# Designing a minibinder for a DUF6593 protein

The target is a DUF6593 domain-containing protein from Herpotrichiellaceae.

Target sequence: MKSLFKRHQEKEVSGSDLVHDEDETWNGTETEQSFQSDITGQTPESRIVHVQYQDYWNQHTTIRLLDTDQTTVMYTVEARYRKPQMTIRSNASNAEVATVDFHVLTTRIDMRLHGQPLSLDSSGLLKTHYSYASQELHGEKMTWRPRKKIDDLNMVLLDGQGLAMARYKPNYKGLKRGGTLELLSPCWRSDAVLEEVIVMFLAVMHYKECLRMNAAIASGTA

Starting binder: NEFLELAKELNPEIFEALAEAIEEALEAEGAEDITVEEVLSTEPLQYNTNQLILVLARAAANGGEFSEEDEAFILEVKEDFEAGKKELEEKQKQ

Here is the predicted structure of the unmutated complex.
Amino acid sequence: MKSLFKRHQEKEVSGSDLVHDEDETWNGTETEQSFQSDITGQTPESRIVHVQYQDYWNQHTTIRLLDTDQTTVMYTVEARYRKPQMTIRSNASNAEVATVDFHVLTTRIDMRLHGQPLSLDSSGLLKTHYSYASQELHGEKMTWRPRKKIDDLNMVLLDGQGLAMARYKPNYKGLKRGGTLELLSPCWRSDAVLEEVIVMFLAVMHYKECLRMNAAIASGTA
Amino acid sequence: NEFLELAKELNPEIFEALAEAIEEALEAEGAEDITVEEVLSTEPLQYNTNQLILVLARAAANGGEFSEEDEAFILEVKEDFEAGKKELEEKQKQ
């Protein structure tokens, strides 16, 4: 942590700066860290929250988003095979805040957030990016994209300027599915922005989990 | 259809019960224009194939009868599948 604040001091030791800049501009994640450091003047503060599936696939699965303590429930998702495939409740307000519909032949994800319709569309030649127009950020295009080609669930949220706002790292070990969601400082400037990011994350994450299950079955049939 | 053949190999007794239950449910719901093969052949990159298999497994375990919720799901899949086909055909005509 303090080594990042010492970047300004290490500019006096010029050799290190060149290596870091080249790596960061090549990789979107590395570029994101560099830009965030420049924007804030220090390393971005982040909040780690935890995704926990309560059951494996069946008619109804509960997903919990847990705060950093891994016990306080921030959001509860009831995931079903029928529409709406997801119903998202906020524990803070004790209310349903969103519903999510998936489709059979298309990758469009249709949602309502506080009654307002939203859609995420897959984009790019590989259809691995999921983009939406943020209501809380006045129509800014937000994009969830994989950090690596091989691991679609390992993804980052980019704002309209390509800067990271959140990162998800799946945990493939253990009996239950889940992972960690790192929410960078732009997410928690407003409760409304934070909630939108979380809700959109949960939709994309669960949809990709469903697609991964189908791909694993097809792969196993070969 | 490779998926159908593999399902038969993995558990032929359950597959036969599933196919019969699907056919009976489709007839009962008036959805005879959707075949058992179409239900089981939904493209694996889309959401619903695994859920359809699980619906069929439940019916087989329940004497060939679908629950009301599972029947509604089959009809939802039919409707969304036809809407998706129409959407894709419309794009191809451009």

Nothing here has been tested at the bench: all structures and effects on binding are model predictions.

## Helices 3 and 4 against the target's loops

What happens with F73H, in the binder's fourth helix? The mutant scores below the starting design, which remains the current lead. Phe73 packs against the target's Tyr81 and Arg82, but with histidine the binder has no reliable placement. A smaller, more polar ring may cover those side chains poorly.

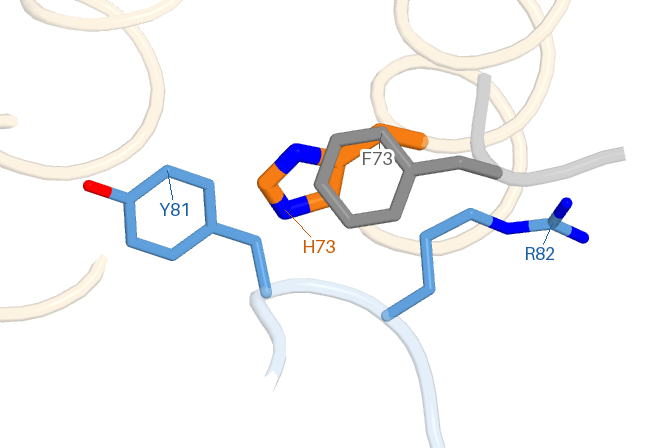
F73H beside the target's Tyr81 and Arg82, with the old side chain gray, the new one orange and target residues blue. These views use one predicted model apiece and draw its polar contacts as dashes; the description keeps to bonds found in a majority of the models.

How does Y47F+F73M fare? It is expected to be a weaker binder. Tyr47, in helix 3, hydrogen-bonds to the target's Arg80 backbone and lies against Gln85, Phe102 and Cys210. The mutant loses both this hydroxyl and the ring at 73, and its pose is uncertain, so neither loss can be singled out.

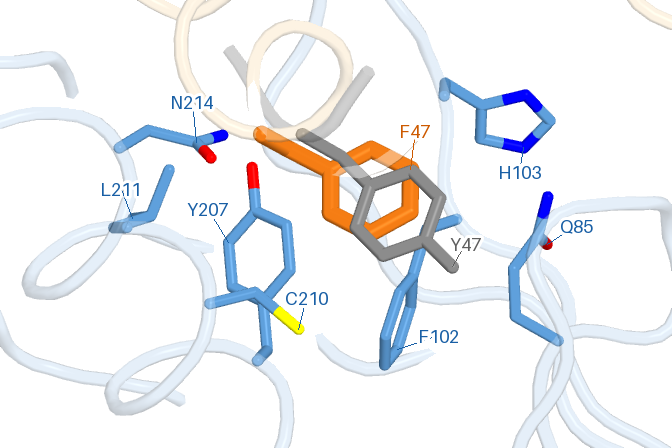
Y47F among target residues including Gln85, Phe102 and Cys210.

Does E87Q make a difference? Yes, it scores below the current lead, with no dependable pose. Glu87 forms a salt bridge with the target's Arg108. Glutamine has nearly the same shape, which suggests that the negative charge matters.

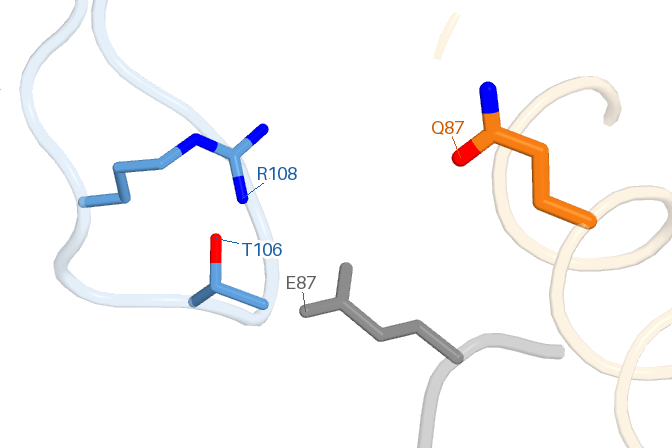
E87Q, laid onto the earlier pose, near the target's Thr106 and Arg108.

What about F73K? A weaker binder is expected, and the model cannot settle on a complex. Lysine gives up the flat face that meets the target's Tyr81 and Arg82, and its positive charge may repel the arginine.

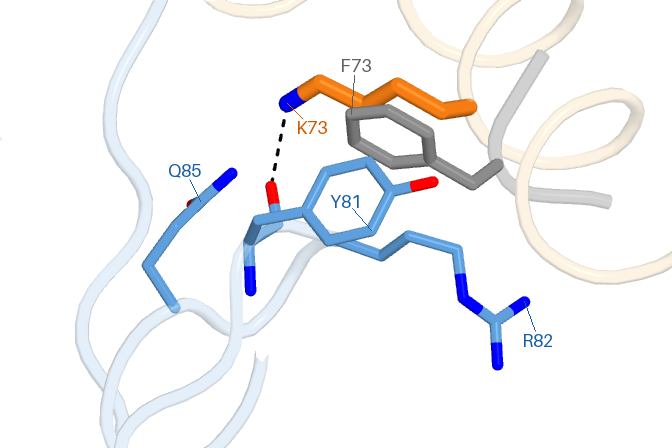
F73K with the target's Tyr81, Arg82 and Gln85.

Where does D70Q+V77L land? It scores below the current lead, without a trustworthy pose. In helix 4, Asp70 packs on and hydrogen-bonds to the target's Tyr81, while Val77 only grazes Val104. Both replacements are larger, and either might disturb the fit.

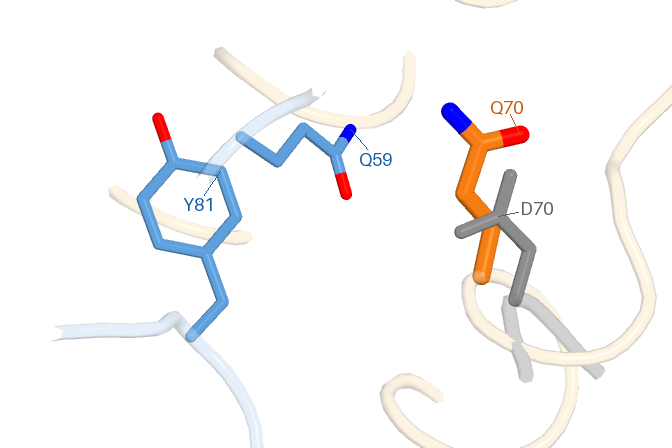
D70Q near the target's Gln59 and Tyr81.

And F73M on its own? This mutant is expected to be a weaker binder, with its placement unresolved. Methionine is hydrophobic but flexible, so oiliness alone seems insufficient against the target's Tyr81 and Arg82. This mutation could account for the earlier paired result, leaving the effect of Y47F unknown.

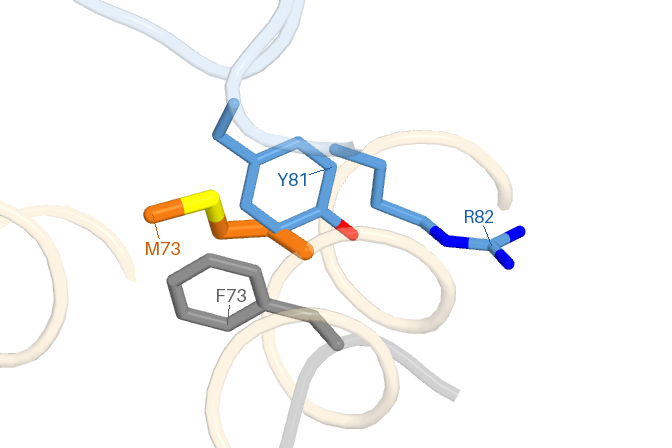
F73M, overlaid on the earlier pose, beside the target's Tyr81 and Arg82.

What comes of E76S+E87D? The pair scores below the current lead and yields no convincing complex. Glu76 forms a salt bridge with the target's Arg82 and a hydrogen bond to the Lys83 backbone. Serine loses charge and reach, while Asp87 may fall short of the target's Arg108. Either could be responsible.

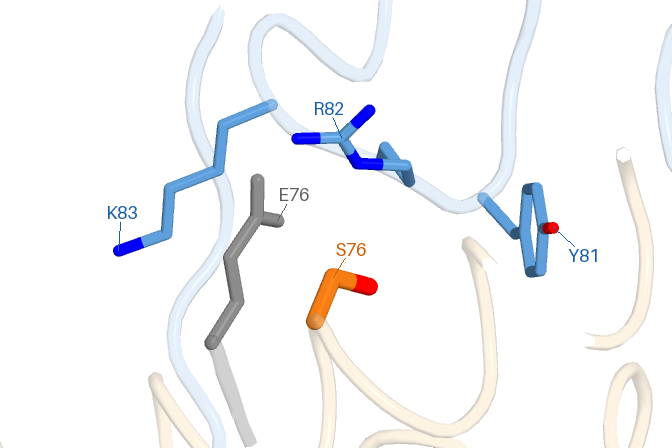
E76S, placed on the earlier pose, with the target's Tyr81, Arg82 and Lys83.

How does K85I compare, late in helix 4? It scores about level with the current lead and is not kept. Lysine and isoleucine both pack on the target's Leu105, suggesting that a stretch of hydrocarbon suffices. As the pose shifts, the binder gains a backbone hydrogen bond to the target's Val104 but loses some packing on Tyr81.

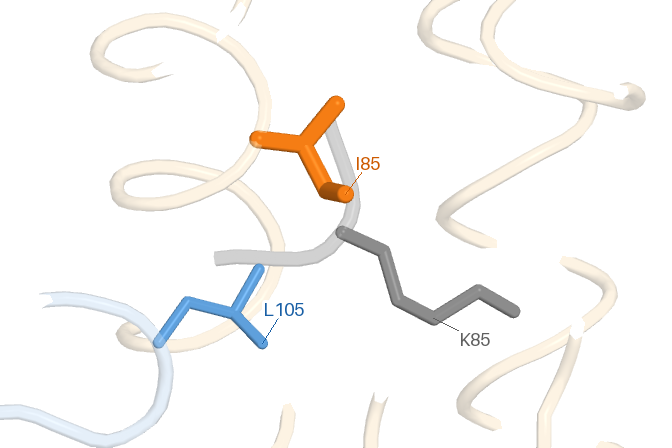
K85I next to the target's Leu105.

Does A72Q change the picture? Predicted binding is essentially unchanged, so the current lead stands. Ala72 only brushes the target's Arg82, and glutamine reaches far enough to pack against it. That arginine already has several partners, so another may add little.

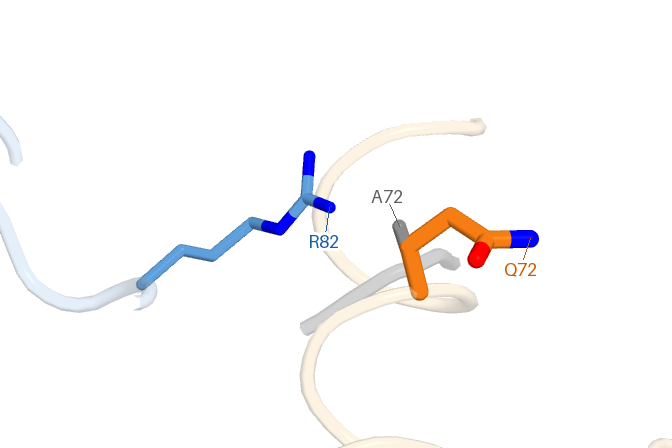
A72Q beside the target's Arg82.

## Around the target's Phe102 to Val104

What does N48Y do in helix 3? The mutant is expected to be a much stronger binder and becomes the current lead. Asn48 packs only on the target's Val104. Tyrosine spreads across Phe102, His103 and Val104, and hydrogen-bonds to Gln85 and the Phe102 backbone. A broad ring with a polar tip appears to suit this mixed surface. The pose also shifts, adding hydrogen bonds to the target's Gln59.

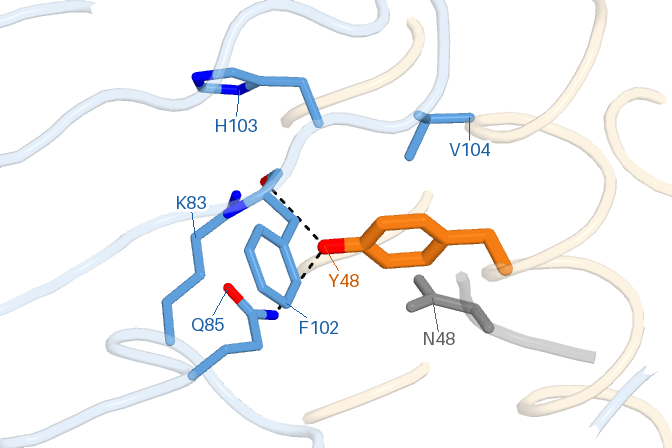
N48Y with the target's Lys83, Gln85, Phe102, His103 and Val104.

Next door, what follows from E38D+Y47R? It scores far below the current lead. Position 38, in helix 2, hardly engages the target either way. Arg47 retains tyrosine's packing on the target's Phe102, Tyr207 and Cys210, and adds Leu211 and hydrogen bonds. However, the binder moves, and its Tyr48 loses packing on Phe102. Burying a charge in this largely hydrophobic patch may be costly, though the two mutations are not separated.

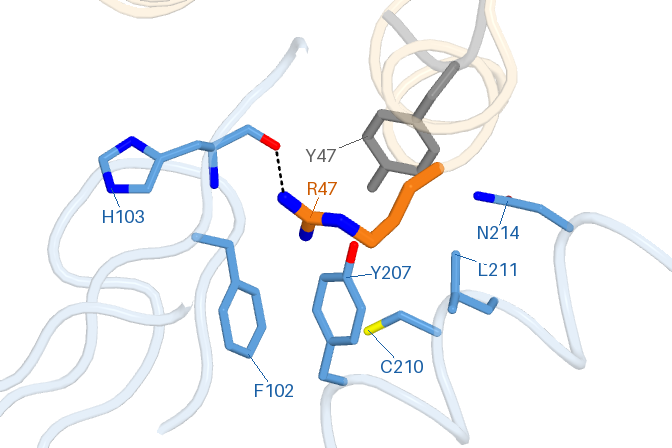
Y47R, with the old binder laid onto the new pose, among target residues including Phe102, Tyr207, Cys210 and Leu211.

## The face toward the target's Tyr81 and Arg82

With Tyr48 in place, how does F73L perform? A much weaker binder is expected, with no reliable pose. Leucine is hydrophobic but lacks a ring to lay against the target's Tyr81 and Arg82, which fits the idea that this site prefers a broad aromatic face.

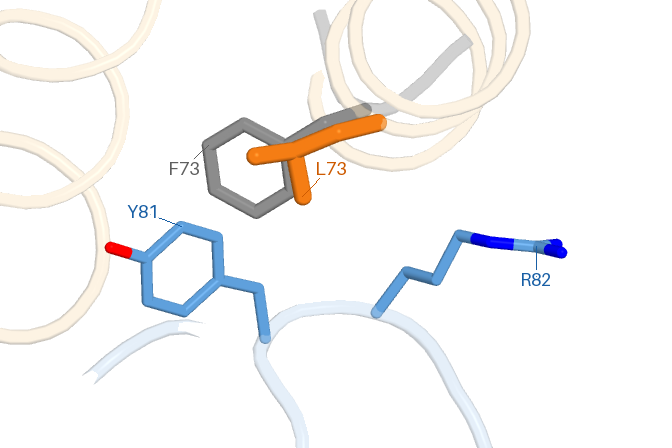
F73L beside the target's Tyr81 and Arg82.

What of E43N+F73W? It scores above the current lead and takes its place. Trp73 keeps the packing on the target's Tyr81 and Arg82 with a larger ring system. In a binder loop, Glu43 packs on the target's Thr107 and Leu211, whereas asparagine merely skims Leu211. The pose shifts, bringing the binder's Thr42 against the target's Leu126. More aromatic surface or the removal of a charge could help, and the credit cannot be divided.

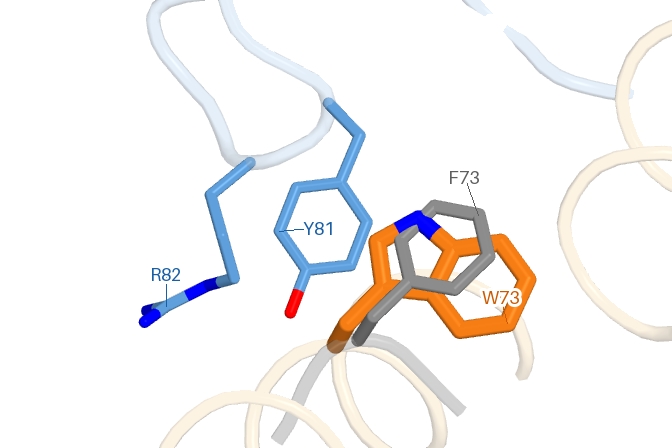
F73W against the target's Tyr81 and Arg82.

How does E38Q+E76Y turn out? This mutant is expected to be a weaker binder. Position 38 stays peripheral. Tyr76 still packs on the target's Arg82 and Lys83 and finds hydrogen bonds to Gln85 and the Phe102 backbone, but gives up the Arg82 salt bridge and the Lys83 backbone bond. As with serine, losing the acid is a plausible cause, though neither mutation at 76 appears alone.

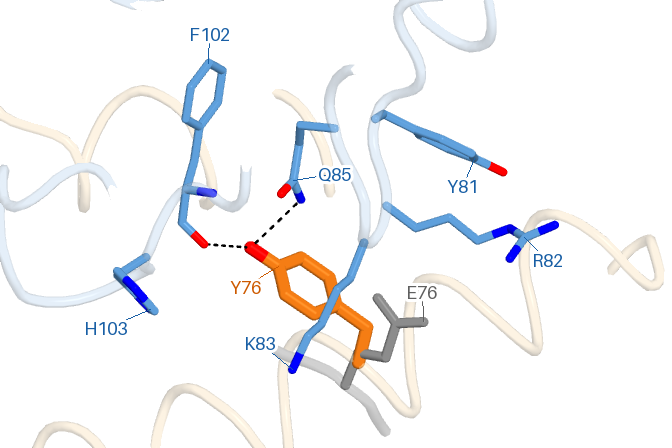
E76Y among target residues including Arg82, Lys83, Gln85 and Phe102.

## Helix 1 and the rim near the target's Gln59

What effect has N11L, in helix 1? The mutant scores far above the current lead and replaces it. Neither asparagine nor leucine makes steady contact with the target. The pose shifts, and the binder's Arg58 packs on the target's Gln59 in place of Gln51 and Leu54. These contacts do not explain the gain; leucine may stabilize the binder's own fold.

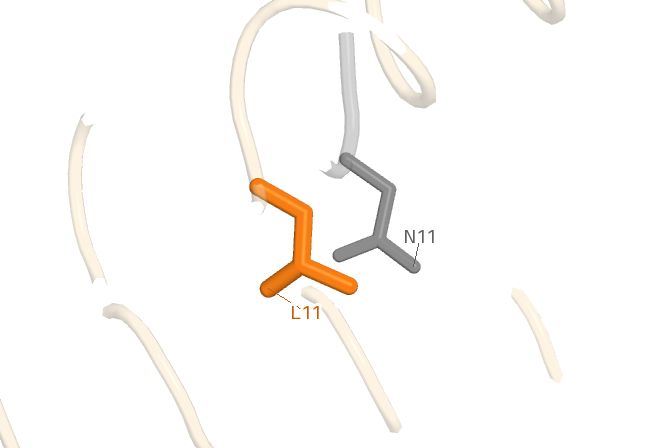
N11L, with the old binder laid onto the new pose and no target residue close enough to draw.

Does Q51L matter in helix 3? It scores about the same as the current lead and is not carried forward. Gln51 lightly touches the target's Asn214, and leucine is just as loosely engaged with Gln59 and Tyr81. Elsewhere, the binder gains packing on Leu211 and loses its salt bridge to Arg82, changes that may offset each other.

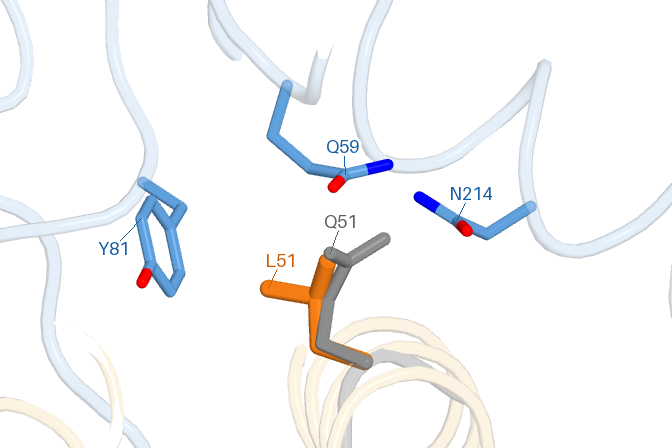
Q51L near the target's Gln59, Tyr81 and Asn214.

## Between the target's Lys83 and His103

What happens with D80Y, in helix 4? It is expected to be a far weaker binder, and its placement becomes uncertain. Asp80 forms a salt bridge with the target's Lys83 and hydrogen-bonds to His103 and the Val104 backbone. A bulky, neutral tyrosine probably cannot reproduce this compact network.

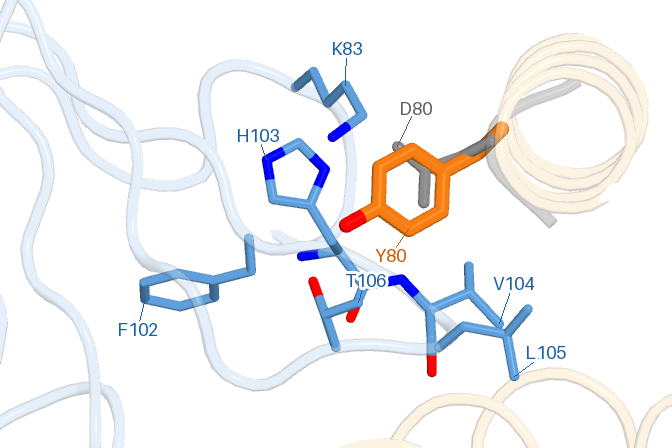
D80Y, laid onto the earlier pose, with target residues including Lys83, His103 and Val104.

## What the target asks of a binder

The best design carries N11L+E43N+N48Y+F73W. It scores far above the starting design and has a confidently predicted interface.

Best binder: NEFLELAKELLPEIFEALAEAIEEALEAEGAEDITVEEVLSTNPLQYYTNQLILVLARAAANGGEFSEEDEAWILEVKEDFEAGKKELEEKQKQ

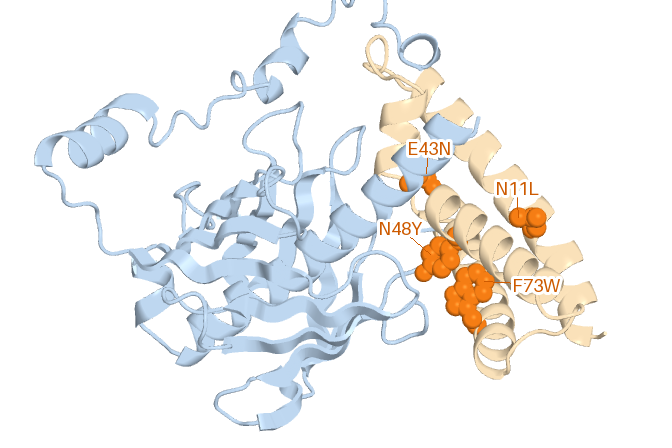
The whole complex, with the target pale blue, the binder pale orange and side chains that differ from the start as orange spheres.

The predictions favor large aromatic side chains at two binder positions: tyrosine at 48, against the target's His103 and Val104, and tryptophan or phenylalanine at 73, against Tyr81 and Arg82. Away from the interface, they favor leucine at 11.

They also favor keeping the acids along helix 4, with Asp80 facing the target's Lys83 and His103, and Glu87 facing Arg108. The case for retaining Asp70, Glu76 and Tyr47 is less certain, since it rests on paired mutations. Binder positions 51, 72 and 85 accept the replacements tried with little predicted effect.

The changes to avoid, on these predictions, are a smaller or non-aromatic side chain at 73, a bulky neutral one at 80, loss of the charge at 87, and probably arginine at 47.